# A Nanobody Against a Tail Terminator Protein, Residue by Residue

The target is Tail terminator, from unclassified Caudoviricetes; the sequence may be one domain of it.

Target: MAPRLKLQELLETILGSSEVYFQPGAQVTMDYPAIVYNVDGLDTEWADNLAYKQDVEYQVVVIHRDPDNEVWREVGRLPKSSLQRTQVVGNLNHYYFNISF

Starting nanobody, numbered sequentially along the chain: QVQLVESGGGSVQAGGSLRLSCAASGQTSRILYMGWFRQAPGKEREGVAALFTFLEITYYADSVKGRFTVSLDNAKNTVYLQMNSLKPEDTALYYCAAATRVIESQLEVSNYDYWGQGTQVTVSA

In silico complex, binder last:
């Protein structure tokens, strides 16, 4: 399975729904809570056996009406996950993470 | 609805090795962590080793580091515990466990939702 599709499955599992969107277009209608994620960088790692490992850096945004939701806390507990900032847009809480995957 | 079945337990002399297996079935795509726990008679169940299934990141109790290795075969939904340099103190009933949510303390019993029935490991002096 492609690494992005593994991340897709992981985020859907944490959210408990299919409202997980990779680089959505402007016309996508979302129900909330939702997760939106985008490619934000690429990290290449070299190994002794000449194989190298590439981790993609994703911006992952948890969007939720309830400020006391568990979803952003679970995303924050993921390996190689770092909360970058939070923002309120309308009445929706946005939690921005950087996740290497 | 995750079912876990352990196998591979047995008796071995100190210094020996055993390999435990835990086959998962049911809603296995929801599993985020798989772990091995053990309980000796008269003691509390304790975490031994665990892994985060999506990246195969591993966690070990200090008492088993360097001797035990946890690994995953995704194709078979099976986690293994390779136990080397076994000591009489490793004698216990070994349990496989699974968690379907992201957890902070990967070796903490209370964080695991699904459990196998256990397989006995006995290490004689």
């Amino acid at each position: 399975m492609a690494p992005r599709l593994k991340l897709q499955e992981l985020l859907e599992t944490i959210l408990g729904s299919s409202e997980v969107y990779f680089q959505p277009g402007a016309q996508v209608t979302m129900d909330y809570p939702a997760i939106v994620y985008n490619v934000d960088g690429l990290d290449t790692e070299w190994a002794d056996n000449l194989a190298y490992k590439q981790d993609v850096e994703y911006q992952v945004v948890v969007i939720h009406r309830d400020p006391d939701n568990e979803v952003w806390r679970e995303v924050g507990r993921l390996p190689k996950s770092s909360l970058q900032r939070t923002q309120v847009v309308g009445n929706l809480n946005h939690y921005y993470f950087n996740i290497s995957f | 609805q995750v079912q876990l079945v352990e196998s591979g337990g047995g008796s071995v002399q100190a210094g020996g090795s055993l390999r435990l297996s835990c086959a998962a079935s049911g809603q296995t795509s929801r599993i985020l962590y798989m772990g091995w726990f053990r309980q000796a008679p008269g003691k509390e169940r304790e975490g031994v080793a665990a892994l985060f299934t999506f990246l195969e990141i591993t966690y070990y109790a200090d008492s088993v580091k360097g001797r035990f290795t946890v690994s995953l075969d995704n194709a078979k939904n099976t986690v293994y515990l390779q136990m080397n340099s076994l000591k009489p103190e490793d004698t216990a009933l070994y349990y496989c466990a699974a968690a379907t949510r992201v957890i902070e303390s990967q070796l903490e019993v209370s964080n695991y939702d699904y459990w196998g029935q256990g397989t006995q490991v006995t290490v004689s002096a």

Everything below comes from computation: none of these nanobodies was made or tested, and every structure and binding effect is a prediction.

1. The first step swapped a phenylalanine in the binder's second binding loop (CDR2) for tyrosine, F52Y. The new version scores below the starting design, which therefore stayed as the working design. Tyrosine keeps the aromatic ring and adds a polar hydroxyl group. Neither version was modelled in a pose reliable enough to read contacts from, so the structures do not explain the result. The extra polarity may be unwelcome at this position, but that is only an inference.

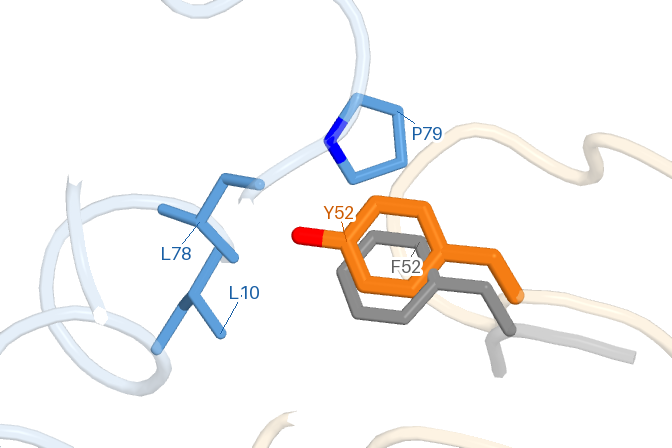
Close-up of F52Y, with the old side chain in gray, the new one in orange and target residues Leu10, Leu78 and Pro79 in blue. The close-ups each come from a single predicted structure, whose polar contacts are dashed; the text follows the consensus of the predictions, so the two can differ.

2. At the same CDR2 position, the next swap was F52E, which replaces the aromatic ring with a shorter, negatively charged side chain. It is predicted to bind worse than the working design, so Phe52 was kept. Again there was no dependable pose before or after the swap, and no contact can be blamed. Taken with step 1, the result hints that a polar or charged group is a poor substitute for the plain ring here.

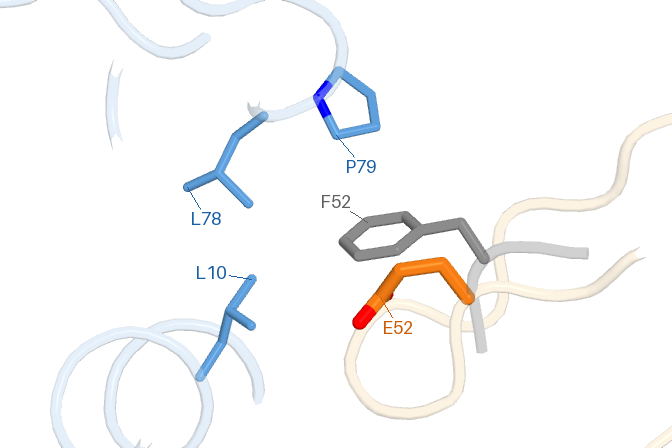
Close-up of F52E, with target residues Leu10, Leu78 and Pro79.

3. Attention moved to the third binding loop (CDR3), where V102I made a greasy side chain slightly larger. By the score this variant is inferior, and the working design again stayed as it was. Valine and isoleucine are both branched and hydrophobic, differing by a single carbon, so size is the likeliest issue. With no trustworthy pose for either version, the contacts cannot confirm it.

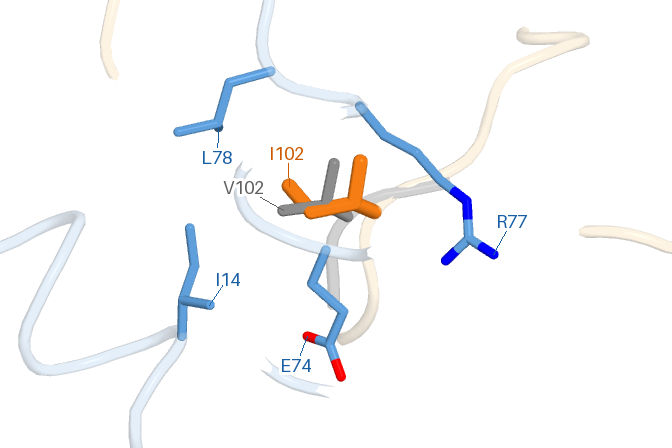
Close-up of V102I, with target residues Ile14, Glu74, Arg77 and Leu78.

4. In the first binding loop (CDR1), the swap was L32I, which moves a branch of the side chain closer to the backbone without changing its size or greasiness. It is predicted to bind far better, and it became the working design. Before the swap there was no reliable pose; afterwards the binder's Ile32 was modelled against the target's Leu10, one hydrophobic side chain against another. Isoleucine's shape may suit this spot better, though a single contact of this kind does not account for so large a gain.

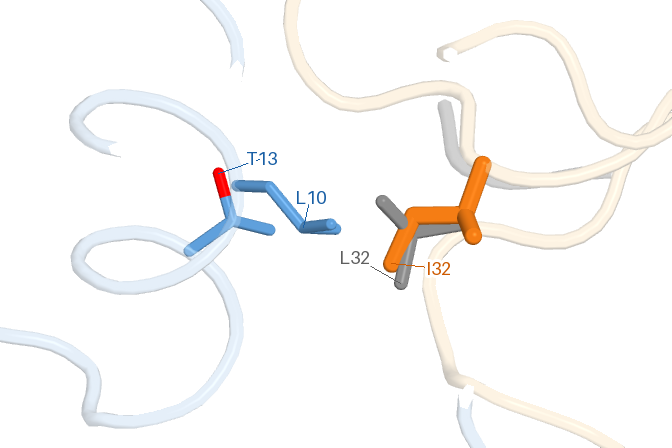
Close-up of L32I, with target residues Leu10 and Thr13.

5. L55Q put a polar side chain in place of a greasy one in CDR2. The change is predicted to be helpful, and the working design now carried Gln55 as well as Ile32. Both the old leucine and the new glutamine rest against the target's Phe101, so the listed contact does not separate them. One plausible reading is that part of this side chain stays near water or polar surface, where an uncharged polar group is more at ease than a hydrophobic one.

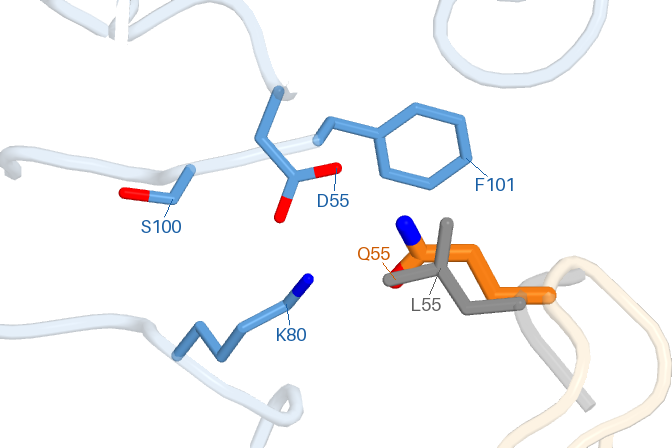
Close-up of L55Q, with target residues Asp55, Lys80, Ser100 and Phe101.

6. The CDR3 swap E104T removed a negative charge and shortened the side chain. It scores level with the working design, which was left unchanged. Glu104 lies against the target's Arg77, and Thr104 does the same. Opposite charges might be expected to make glutamate valuable beside an arginine, yet no salt bridge was modelled between them, which may be why losing the charge cost so little.

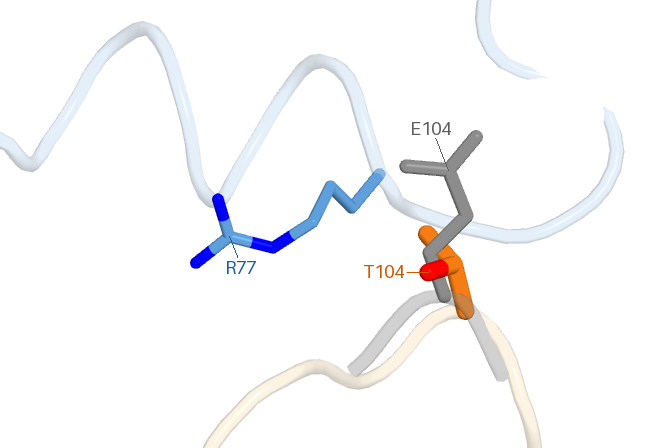
Close-up of E104T, with target residue Arg77.

7. Position 52 in CDR2 came up again with F52V, which exchanges the large aromatic ring for a small aliphatic side chain. This one is predicted to be very harmful, and the working design kept its phenylalanine. Now there was a pose to consult: Phe52 sits against the target's Leu78 and Pro79, a greasy patch. With valine, the model no longer settled on a reliable pose. Valine is hydrophobic too, so the likely shortfall is its size: it is probably too small to cover the patch.

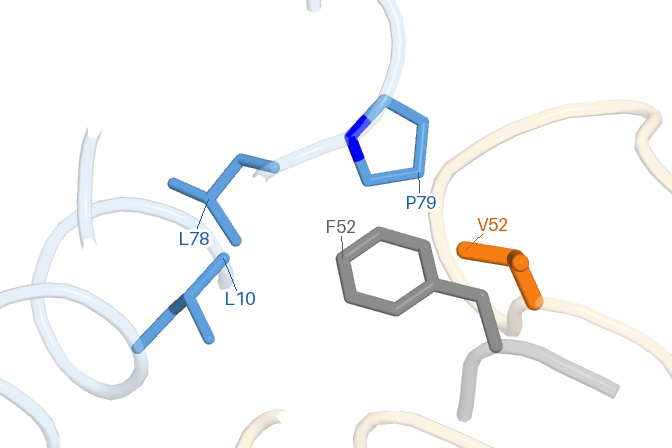
Close-up of F52V, with target residues Leu10, Leu78 and Pro79.

8. Q55V returned a hydrophobic side chain to position 55 of CDR2, this time a smaller one than the original leucine. The variant is inferior by the score, and Gln55 remained in the working design. Valine still touches the target's Phe101, just as glutamine does, so the contact alone again fails to explain the difference. Glutamine has now outscored two greasy side chains at this position, which supports the inference that polarity is favored here.

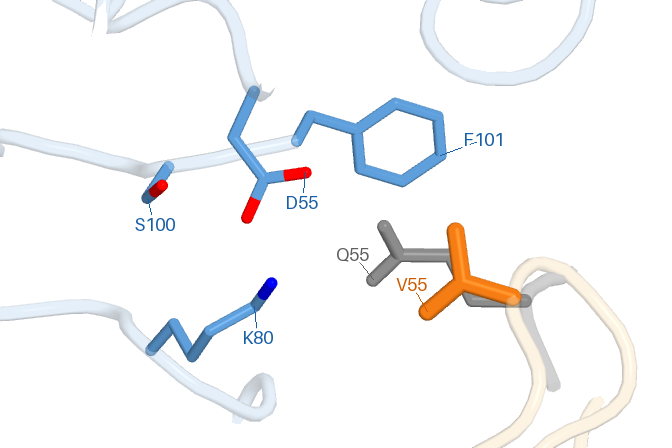
Close-up of Q55V, with target residues Asp55, Lys80, Ser100 and Phe101.

9. I103P placed a proline in CDR3 where there had been an isoleucine. The new version scores far above its parent and became the working design, with Ile32, Gln55 and Pro103 together. Ile103 had made only slight contact with the target's Arg77; at Pro103 the binder's backbone forms a hydrogen bond to that arginine. Nearby, the binder's Arg101 gained contact and a salt bridge with the target's Glu74, a pairing of opposite charges. Proline stiffens a chain, so it may help hold the loop in a shape that allows these contacts.

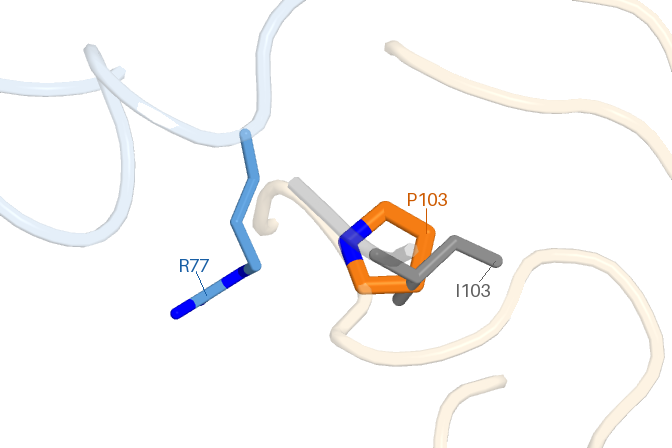
Close-up of I103P, with target residue Arg77.

10. The next swap, P103S, replaced that proline with a small, polar and more flexible residue. It is predicted to bind worse, and Pro103 was retained. The backbone hydrogen bond to the target's Arg77 disappeared, leaving Ser103 in only light contact with it. This is consistent with a stiff residue being useful at position 103, although the model does not show flexibility directly.

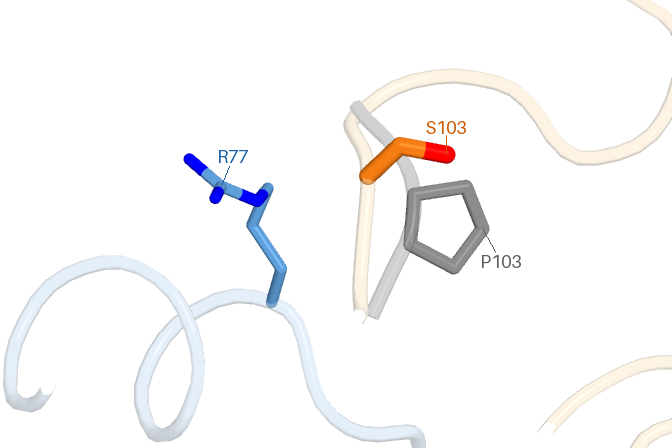
Close-up of P103S, with target residue Arg77.

11. V102L enlarged the hydrophobic side chain next door in CDR3. The predicted effect is strongly harmful, so the working design kept Val102. Both side chains touch the target's Ile14, Glu74, Arg77 and Leu78, and both residues keep a backbone hydrogen bond to Arg77. Leucine, however, lost valine's second backbone hydrogen bond, to Glu74. Other contacts went as well: those of the binder's Ile32 and Phe52 with the target's Leu10, and the backbone bond from Pro103 to Arg77. The bulkier side chain probably fits too tightly and shifts its neighbors.

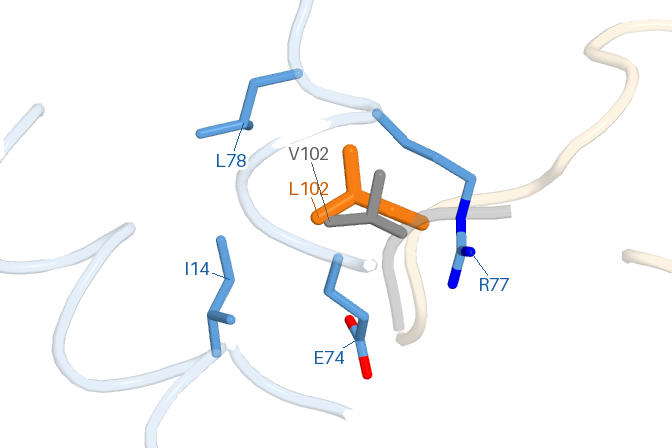
Close-up of V102L, with target residues Ile14, Glu74, Arg77 and Leu78.

12. T100S, also in CDR3, trimmed one methyl group from a small polar side chain. The swap is predicted to be harmless, neither gaining nor losing ground, and the working design did not change. Both threonine and serine lie at the margin of the interface, with no more than slight contact with the target's Thr13. So small a change in so light a contact would be expected to matter little.

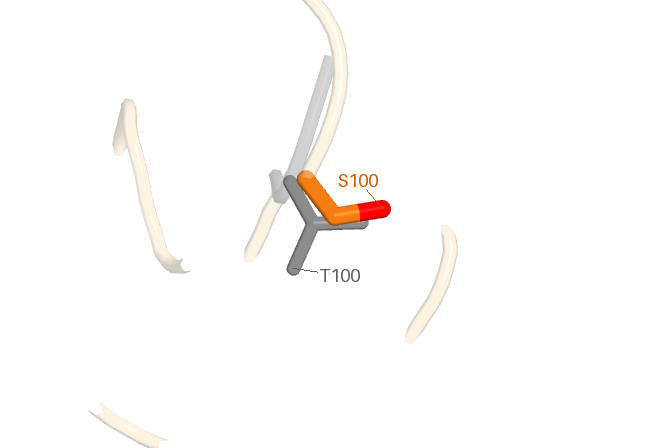
Close-up of T100S, where no target residue is close enough to be drawn.

13. In CDR1, Y33L traded an aromatic side chain bearing a hydroxyl group for a smaller aliphatic one. It scores far below the working design, which kept Tyr33. The tyrosine made only light contact with the target's Arg77 and Pro79, while the leucine had no lasting contact with the target at all. The backbone hydrogen bond from the binder's Pro103 to Arg77 was lost too. These contacts look too modest to explain so large a drop; perhaps the bulky ring also helps support the neighboring loops.

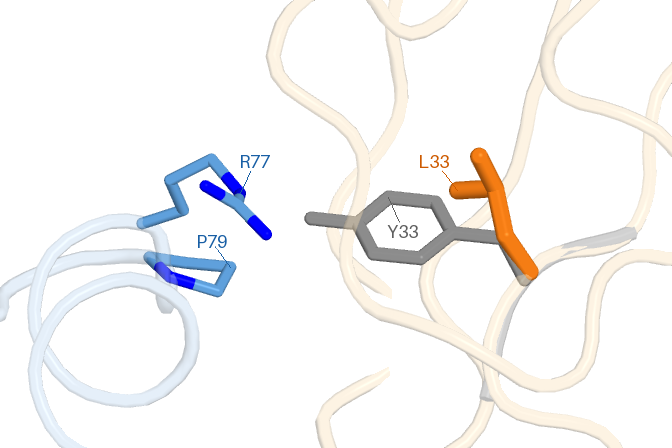
Close-up of Y33L, with target residues Arg77 and Pro79.

14. E104S revisited the CDR3 position of step 6 with a still smaller polar residue. Its score is about the same as that of the working design, and Glu104 stayed. The contact with the target's Arg77 shrank from substantial to slight, yet the prediction hardly moved. This suggests that the glutamate's contact with the arginine contributes little by itself.

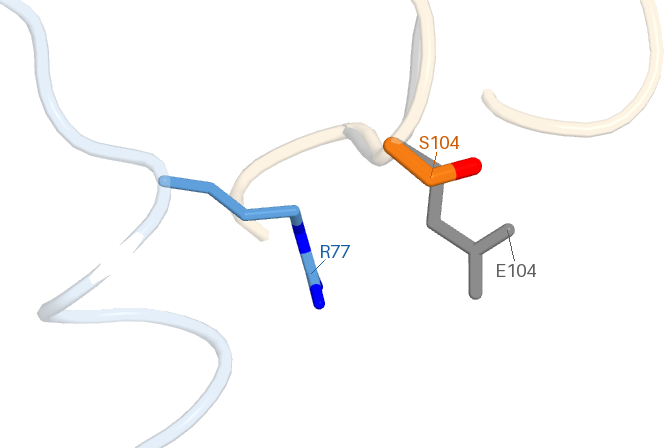
Close-up of E104S, with target residue Arg77.

15. With E104D, the same position kept its negative charge but on a shorter side chain. No real difference in binding is predicted, and the working design was again left alone. Asp104 only grazes the target's Arg77, where Glu104 had made fuller contact. Threonine, serine and aspartate have all proved neutral here, so neither charge nor length appears critical.

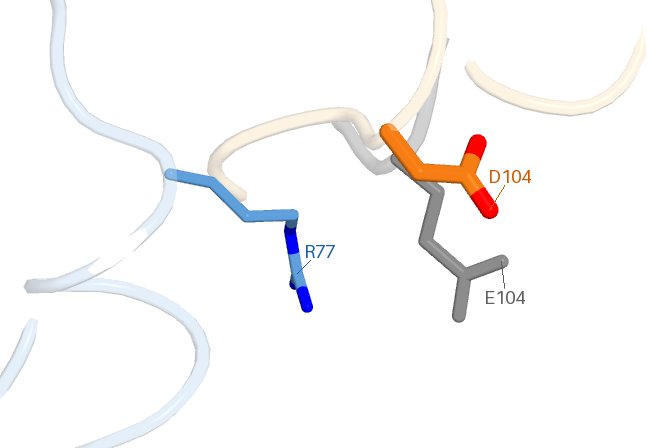
Close-up of E104D, with target residue Arg77.

16. R30V took a long, positively charged side chain out of CDR1 and put in a short, greasy one. The outcome is predicted to be neutral, and Arg30 remained. Both residues make only slight contact with the target's Thr13, which has no charge for an arginine to pair with. The backbone hydrogen bond from Pro103 to the target's Arg77 also vanished, with no visible penalty, so that bond alone does not decide the score.

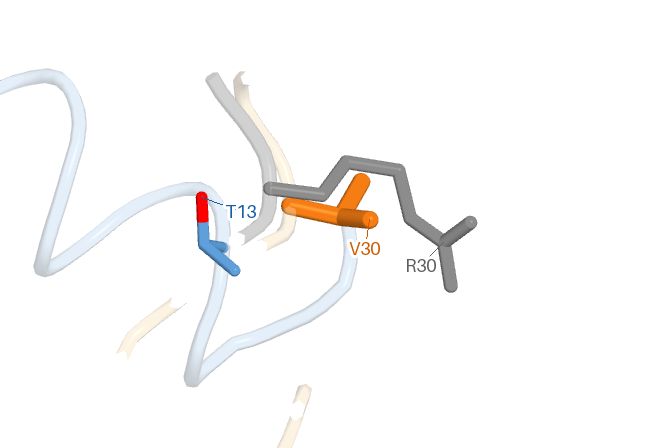
Close-up of R30V, with target residue Thr13.

17. Y59F, in CDR2, removed a hydroxyl group while keeping the aromatic ring. The two versions are on a par by the score, and the working design kept Tyr59. Tyrosine and phenylalanine alike touch the target's Pro79 only lightly. The hydroxyl group has no listed partner on the target, so its loss would be expected to cost little.

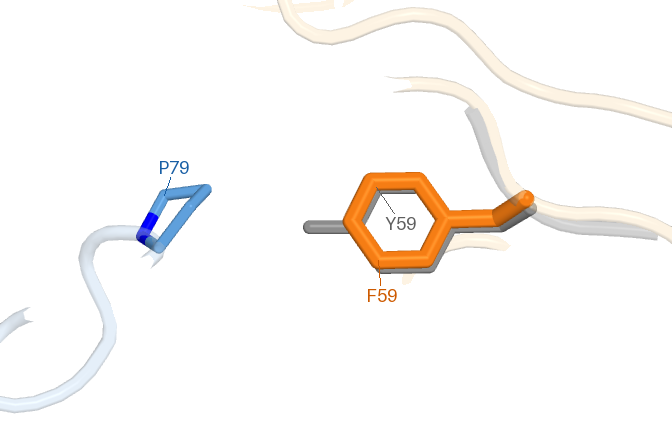
Close-up of Y59F, with target residue Pro79.

The best design overall is the one that left step 9, carrying L32I/L55Q/I103P. It is predicted to bind far better than the starting nanobody, in a pose the model holds with confidence.

Final design: QVQLVESGGGSVQAGGSLRLSCAASGQTSRIIYMGWFRQAPGKEREGVAALFTFQEITYYADSVKGRFTVSLDNAKNTVYLQMNSLKPEDTALYYCAAATRVPESQLEVSNYDYWGQGTQVTVSA

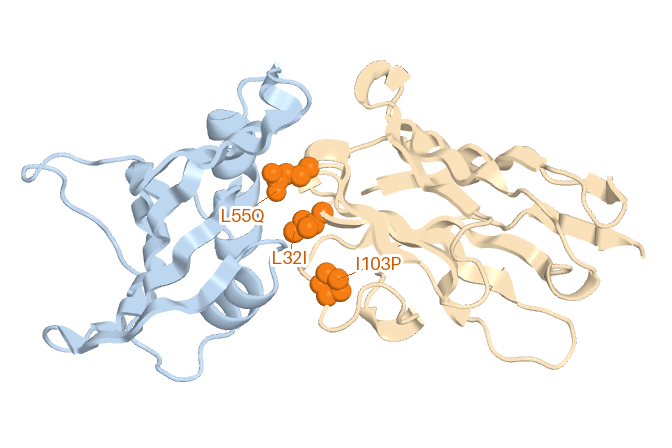
The whole final complex, with the target in pale blue, the binder in pale orange and the side chains that differ from the start as orange spheres.

What this target wants from a binder, as far as the predictions go, is a greasy center with well-placed polar contacts around it. At position 52 they favor phenylalanine, whose ring covers the target's Leu10, Leu78 and Pro79; tyrosine, glutamate and valine all fell short. At 32 they favor isoleucine over leucine, against Leu10 and Thr13. Position 102 calls for a compact hydrophobic residue: valine outscored isoleucine and, by a wide margin, leucine. Tyrosine is strongly preferred to leucine at 33, for reasons the contacts only partly show.

Polar character appears to pay at 55, where glutamine beside Phe101 did better than leucine or valine. At 103, proline outscored isoleucine and serine. It arrived together with a salt bridge between the binder's Arg101 and the target's Glu74, but Arg101 was never varied, so its own share is unknown. The same is true of Phe54, which lies against Lys6, Glu9, Leu10 and Phe101, and of Ile57, which lies against Pro79.

The predictions advise against shrinking or charging residue 52, enlarging residue 102, or making residue 55 greasy. The swaps tried at 30, 59, 100 and 104 changed little, so those positions seem the freest to vary for other purposes.